Substitutions in a minibinder against an HTH cro/C1-type domain-containing protein

The target is an HTH cro/C1-type domain-containing protein: MTMSQTLTAGDPERARVMTMAVMRAAEKLGLSGKDLATILGVSEPTVSRMRKNEFRLEEGSKAFELGALFVRLFRSLDAITGGDSKVAHAWLRNENRALGGRPLDQIKTITGLTHGLAYLDSRRAPL

The starting binder is: DIREALEEYKEYFREFIVVLAKLDKKNGSSGAFDFWEDIIYTYMKLELLDKFEDDDDDEDTYKEIDKLVRKAMKEMKELHEELLKQ

This is the structural model for those sequences.
Amino acid sequence: MTMSQTLTAGDPERARVMTMAVMRAAEKLGLSGKDLATILGVSEPTVSRMRKNEFRLEEGSKAFELGALFVRLFRSLDAITGGDSKVAHAWLRNENRALGGRPLDQIKTITGLTHGLAYLDSRRAPL
Amino acid sequence: DIREALEEYKEYFREFIVVLAKLDKKNGSSGAFDFWEDIIYTYMKLELLDKFEDDDDDEDTYKEIDKLVRKAMKEMKELHEELLKQ
């Protein structure tokens, strides 16, 4: 019997999956390390460590929950834009009257992130 | 090819679903699966797009990957439901 792999579907694996989903979504949207750090409520060095696979968003932390909301926002935006990165990039950076500003700036607070998610969910077809 | 890579991700996430089912069974809910469903979907979709989507916004590849990932998620939901019955 081999030693149990603690990295399969246990707590460390959930953190790894969340972190990778967040990093991939941020890359797809063209976010800077600074933007992502602000959205997640972590430091820029922490985002750098996430990119190097040297830090993971731990289940139970606020940053993990913000990461989950960010990924859900990405999924809604990606569905509306049909995977067109240029449209998604522009949506984030153009004034949106319903959100009270640029979506990229709005999602840097928890209130704005939840607003942005709700806004996008109301604009897409059901899955 | 896309189908081979997807099968590897499905195998990887099968154990993930087992853990989520244990949590949901303990809690008498589907809350763990419901929370993770969008994350797993997004992870697989973006990994496959990174590997197989070519330049010039290939809509056919995007649509194929999206369709296959949705089907894989349906299979994972069915697995989760089956495990809750045990």

Every structure and every effect on binding here is predicted by computer, not measured.

Step 1. Honestly, the S29T+F35Q+E47F+D54E mutant looks like a big step backward in predicted binding, with no reliable pose. In the parent, here the starting binder, Phe35 lies against the target's Met18, Phe64 and Ala68, and Glu47 pairs with target Arg24. Positions 29 and 54 make no lasting contact. Polar glutamine on a greasy patch and a lost charge pair are both plausible causes.

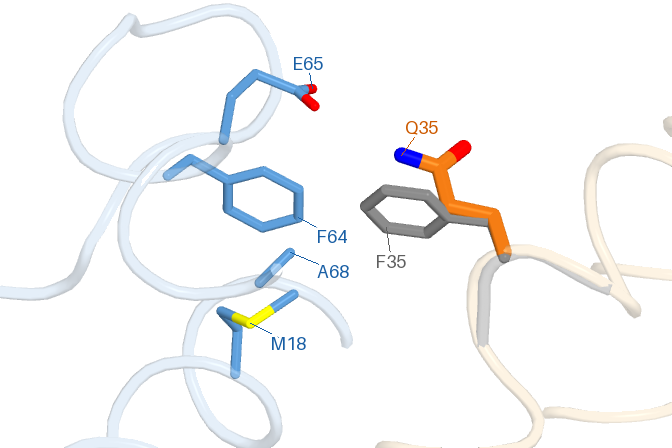
F35Q overlaid on the parent's pose near target Met18, Phe64 and Ala68, with the old side chain gray, the new one orange and target residues blue. In every panel, a dashed line is a polar contact in that particular model; only those that persist from model to model count as bonds in the text.

Step 2. Relative to the parent, E15Q+K45R+L46I+E47Q makes a far poorer predicted binder, which finds no convincing pose. The parent's Lys45 pairs with target Asp78, and its Leu46 rests on Arg24, Ala25 and Phe74. These substitutions sound mild, but isoleucine branches closer to the backbone, and glutamine drops the charge facing Arg24. We can't separate their effects.

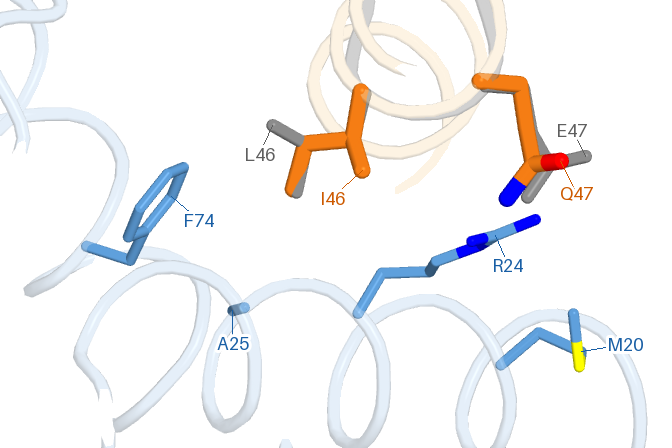
L46I and E47Q overlaid on the parent's pose near target Arg24, Ala25 and Phe74.

Step 3. Consider F13K+F35R+L46F+E47H. Predicted affinity is sharply lowered, and the binder's placement is uncertain. Positive charges replace Phe13, which covers target Val17, and Phe35, on the Met18 patch. That probably suits neither nonpolar site, though the larger residue at 46 and the missing acid at 47 may also contribute.

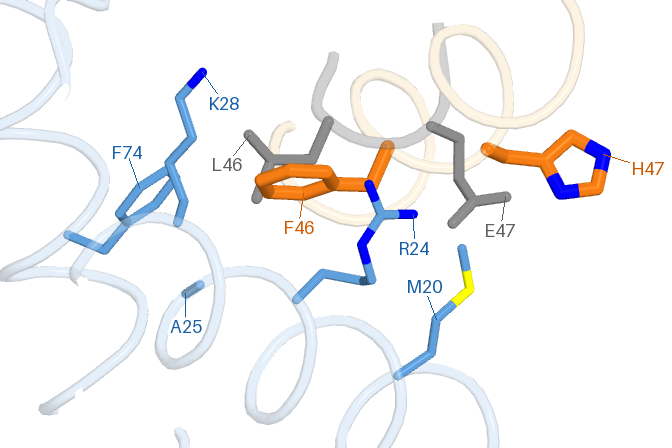
L46F and E47H with target Arg24, Ala25, Lys28 and Phe74.

Step 4. V19A+I39K+Y62H+R70D, compared with the parent, produces much looser predicted binding and no trustworthy pose. The binder's Ile39 sits among target Met18, Ala68 and Val71, where burying a lysine should be costly. Tyr62, a hydrogen-bond partner of target Asp78, also goes. Any benefit from removing binder Arg70, near the like-charged target Arg75, is hidden.

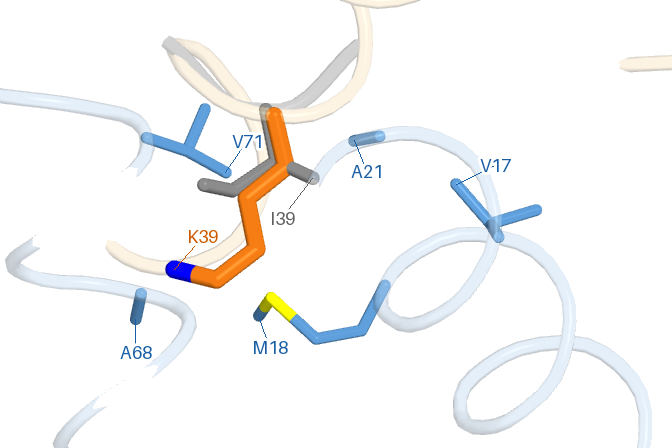
I39K overlaid on the parent's pose near target Met18, Ala68 and Val71.

Step 5. With V19L applied, predicted binding is about maintained. Valine only grazes target Arg14, and leucine does the same. The extra carbon apparently finds nothing useful to cover, so we keep the parent.

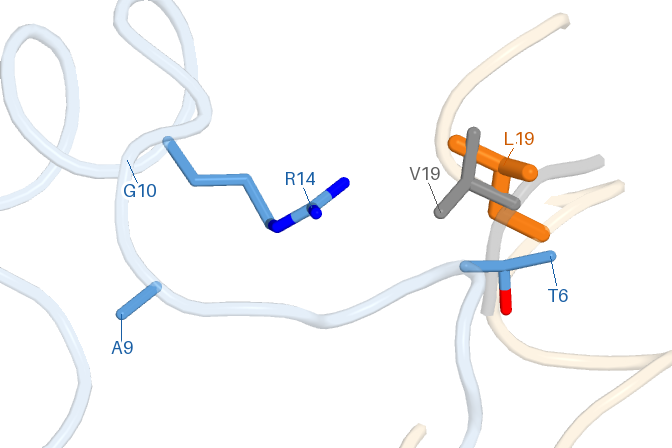
V19L with target Thr6, Gly10 and Arg14.

Step 6. The Y12F+I39M+L46E+Y62F mutant looks like a major setback in the prediction, with no dependable pose. Removing the tyrosine hydroxyls forfeits the hydrogen bonds from binder position 12 to target Glu13 and Arg16, and from 62 to Asp78. Methionine changes the shape at 39, and glutamate brings charge to where Leu46 meets target Ala25 and Phe74. Any of these could matter.

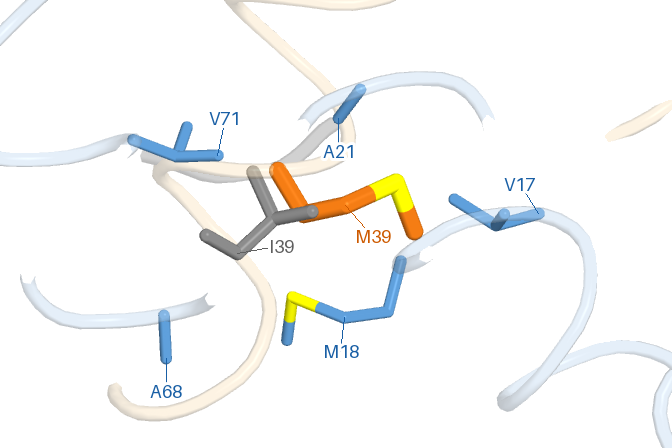
I39M overlaid on the parent's pose near target Met18, Ala68 and Val71.

Step 7. Relative to the parent, V19T+D38E+T42E+E53P gives a much weaker predicted binder, and the pose moves. Binder Asp38 pairs with both target Arg72 and Arg75, whereas Glu38 pairs only with Arg72. Pro53 gives up the salt bridge to target Lys28, and binder Tyr12 slides off Val17. Glu42 puts a charge against target Val71 and Phe74, probably a poor exchange for compact threonine.

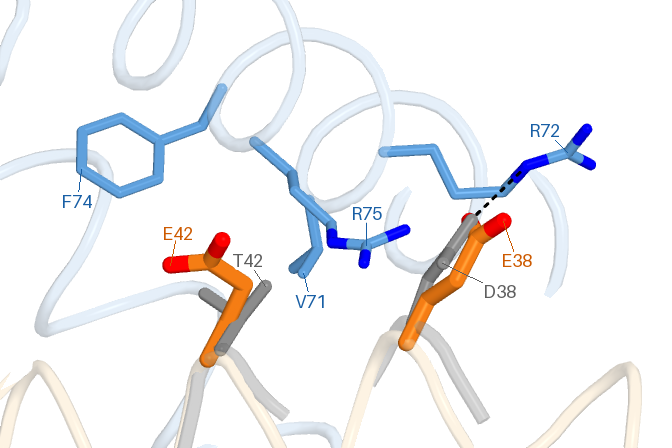
D38E and T42E with target Val71, Arg72, Phe74 and Arg75.

Step 8. Consider F16Y+E47W+D50S+Y62Q. Computed affinity falls steeply, and the binder shifts. Trp47 lies on target Met20 and Arg24, but the salt bridges to Arg24 from binder positions 47 and 50 are gone. Tyr16 loses target Val17, and Gln62 merely brushes Gly83. The added bulk seemingly can't make up for these losses.

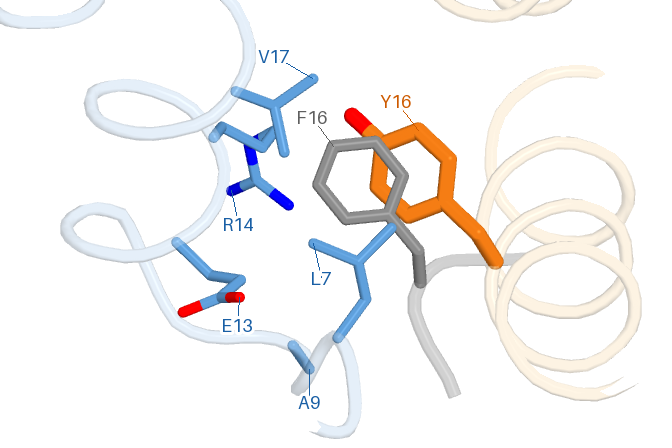
F16Y with target Glu13, Arg14 and Val17.

Step 9. L23E, compared with the parent, produces tighter predicted binding. Leucine, in the binder's first helix, hardly reaches target Arg14, while glutamate forms a salt bridge with it. Because this substitution comes alone, we can credit it, and the new charge pair is the likely reason. This variant becomes the parent.

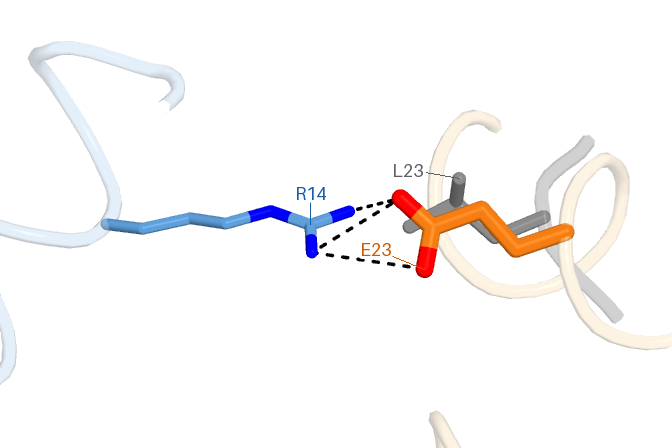
L23E with target Arg14.

Step 10. With Y43F applied, binding is expected to stay about level. The binder's ring still covers target Val17 and Met20, but its hydrogen bond to Arg16 disappears. That suggests the hydroxyl adds little. The parent keeps its tyrosine.

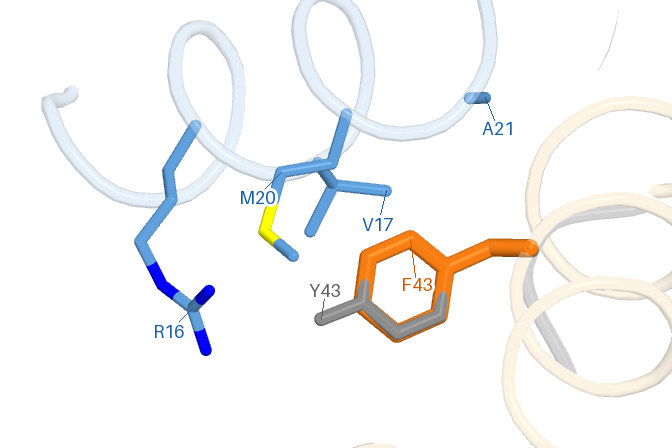
Y43F with target Arg16, Val17 and Met20.

Step 11. Honestly, the F35H+Y41W+Y43F+E47M mutant looks far worse in predicted binding. His35 leaves target Met18 and only skims Phe64 and Ala68. Met47 touches target Met20 and Arg24 but cannot form a salt bridge, while Trp41 adds contact with Asp78 to that with Arg75. Since Y43F alone is tolerated, suspicion falls on the others, particularly at 35 and 47.

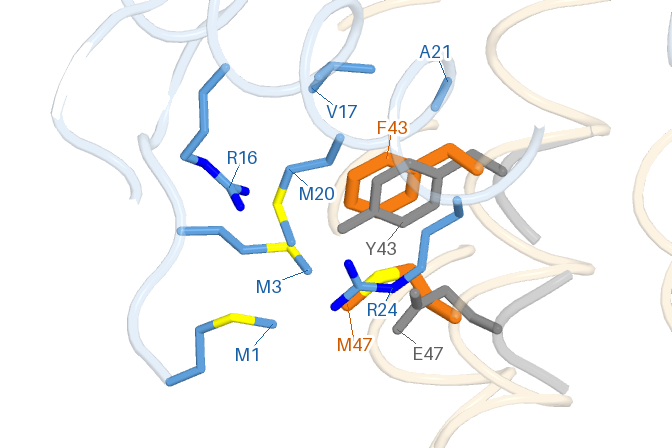
Y43F and E47M with target Arg16, Val17, Met20 and Arg24.

Step 12. Relative to the parent, D38Q+Y43K+L46A+D50E makes a far poorer predicted binder, with no settled pose. Gln38 removes the charge facing target Arg72 and Arg75. Lys43 trades a ring on Val17 and Met20 for a positive charge near Arg16, and alanine is probably too short to fill Leu46's place against Phe74. The blame can't be apportioned.

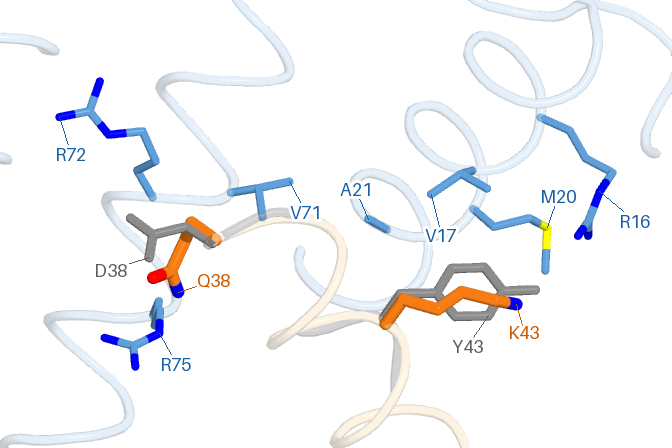
D38Q and Y43K overlaid on the parent's pose near target Arg16, Met20, Arg72 and Arg75.

Step 13. Consider F16M+D57N+E59L+Y62N. Predicted affinity is raised. Binder positions 57 and 59, previously without lasting contacts, now engage a target loop: Asn57 hydrogen-bonds to Asp84 and Ser85, including the latter's backbone, and Leu59 leans on Asp84. Asn62 exchanges the tyrosine's bond to Asp78 for one to the Gly83 backbone. Shedding acids near Asp84 and adding amides plausibly outweighs Met16's lighter touch on target Arg14 and Val17 and the lost salt bridge from binder Asp38 to Arg75. No substitution is isolated, and all four pass into the new parent.

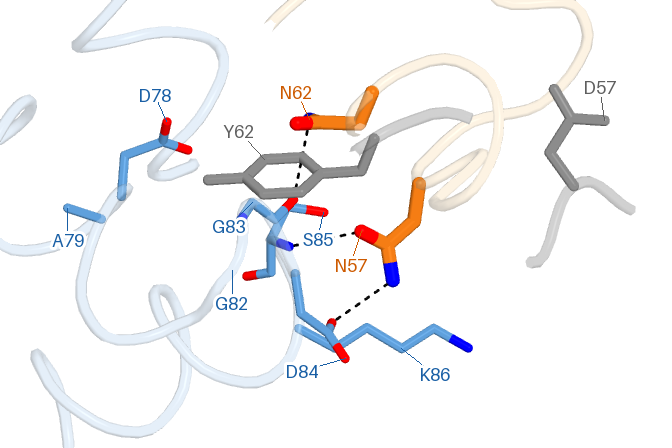
Y62N and D57N with target Asp78, Gly83, Asp84 and Ser85.

Step 14. D50E, compared with the parent, produces roughly equivalent predicted binding. The longer acid still touches target Arg24, but loses the salt bridge and approaches the like-charged Glu27. A new backbone hydrogen bond from binder Asp56 to target Lys28 may compensate. We keep Asp50.

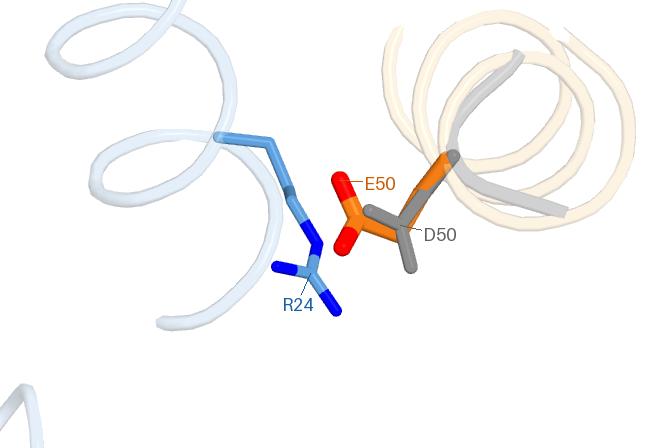
D50E with target Arg24.

Step 15. With D38Y+I39L+Y43V+K45I applied, predicted binding is greatly reduced. Ile45 abandons the salt bridge to target Asp78, Leu39 loses Ala68, and Val43 loses Arg16 and Val17 while picking up Ala21. Farther away, binder Asn57 gives up hydrogen bonds to the target loop. Tyr38 does reach target Val71, but the fit seems to suffer in several places at once.

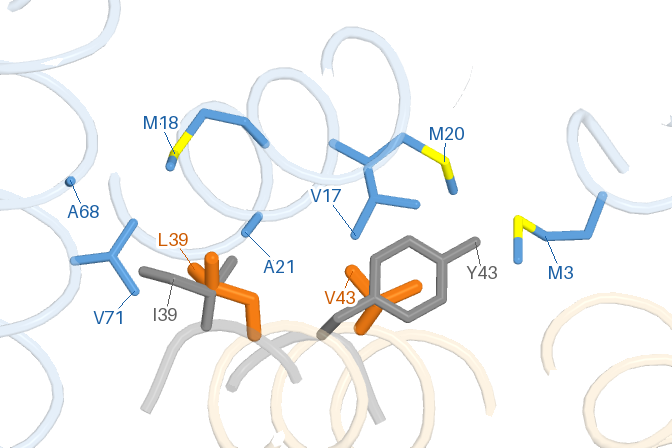
I39L and Y43V with target Val17, Met18, Met20, Ala68 and Val71.

Step 16. The T42K mutant looks like a severe loss in the prediction, leaving no credible pose. Here one substitution is responsible. Binder Thr42 fits against target Val71 and Phe74, close to Arg75, and lysine is probably too long and too charged for that spot. The result with Glu42 in step 7 fits this reading, though that substitution had company.

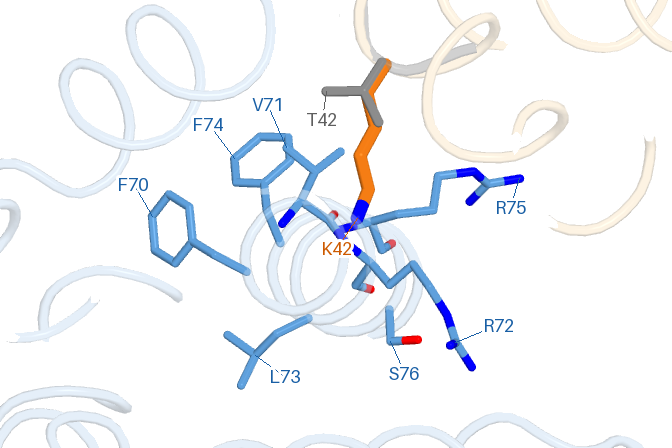
T42K overlaid on the parent's pose near target Val71, Phe74 and Arg75.

Step 17. Relative to the parent, F35L makes an about equivalent predicted binder. Leucine holds target Phe64 but lets go of Met18 and Ala68, and binder Ile39 loses Ala68 and Val71. In return, binder Trp36 hydrogen-bonds to the target's Glu59, and Asp38 regains its salt bridge to Arg75. So position 35 needn't be aromatic, and staying nonpolar may be what distinguishes leucine from the glutamine, arginine and histidine variants. Phe35 stays.

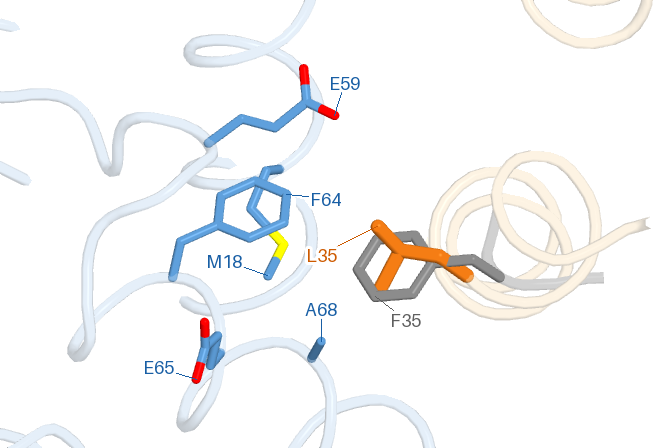
F35L with target Met18, Glu59, Phe64 and Ala68.

Step 18. Consider Y43F, now on the current parent. Predicted affinity is neither appreciably raised nor lowered. As in step 10, the bond to target Arg16 goes and the contact with Val17 and Met20 remains, again suggesting that the ring is the useful part. The parent is unchanged.

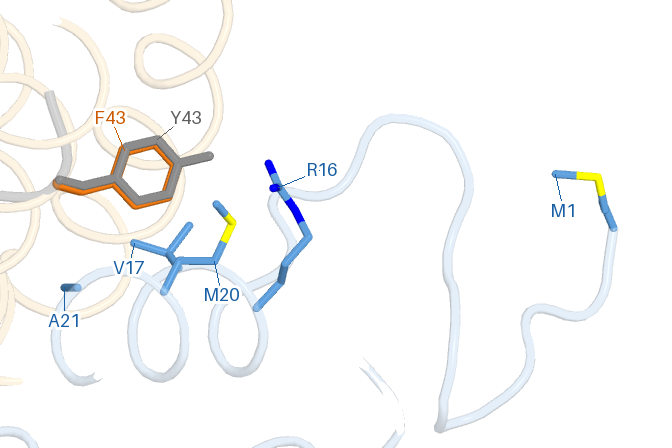
Y43F with target Arg16, Val17, Met20 and Ala21.

Step 19. Y9F+E15K+S30T+N57D, compared with the parent, produces much the same predicted binding. The new residues at 9, 15 and 30 make no sustained target contact. Asp57 swaps asparagine's hydrogen bonds to target Asp84 and Ser85 for a salt bridge to Lys86. This cautions us against crediting Asn57 alone for step 13. We retain the parent.

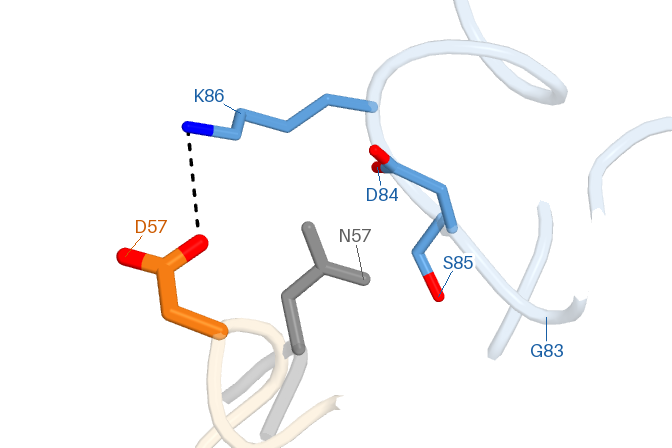
N57D with target Asp84, Ser85 and Lys86.

The best design is the one from step 13, carrying F16M+L23E+D57N+E59L+Y62N. It has a confidently modelled interface and is predicted to bind far better than the starting binder.

Its sequence is: DIREALEEYKEYFREMIVVLAKEDKKNGSSGAFDFWEDIIYTYMKLELLDKFEDDDNDLDTNKEIDKLVRKAMKEMKELHEELLKQ

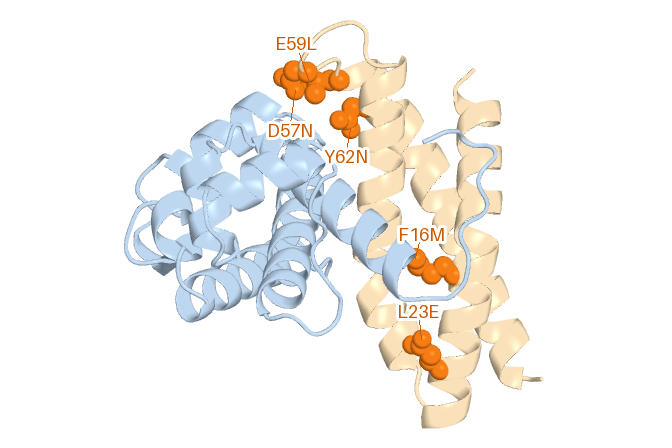
The final complex, with the target pale blue, the binder pale orange and side chains that differ from the start as orange spheres.

So what does this target want? The predictions favor a nonpolar center, supplied mostly by the binder's second helix. Phe35, Trp36 and Ile39 gather around target Met18, Thr42 and Leu46 meet Phe74, and Tyr12, Phe13 and Tyr43 cover Val17. Leucine also serves at 35 and phenylalanine at 43, while 42 appears to need something small and uncharged.

Around that center, they favor complementary charges. The clearest case is binder Glu23 facing target Arg14. The design also keeps acids at 47 and 50 beside Arg24, Glu53 beside Lys28, and Lys45 beside Asp78. At the target loop around Gly83 and Asp84, the favored combination is asparagine at 57 and 62 with leucine at 59, though aspartate at 57 seems comparable.

Above all, the predictions argue against lysine at 42. They also discourage charged or polar replacements at 35, 39 and 46, and giving up the acid at 47, but those warnings are less certain because they come only from combined substitutions.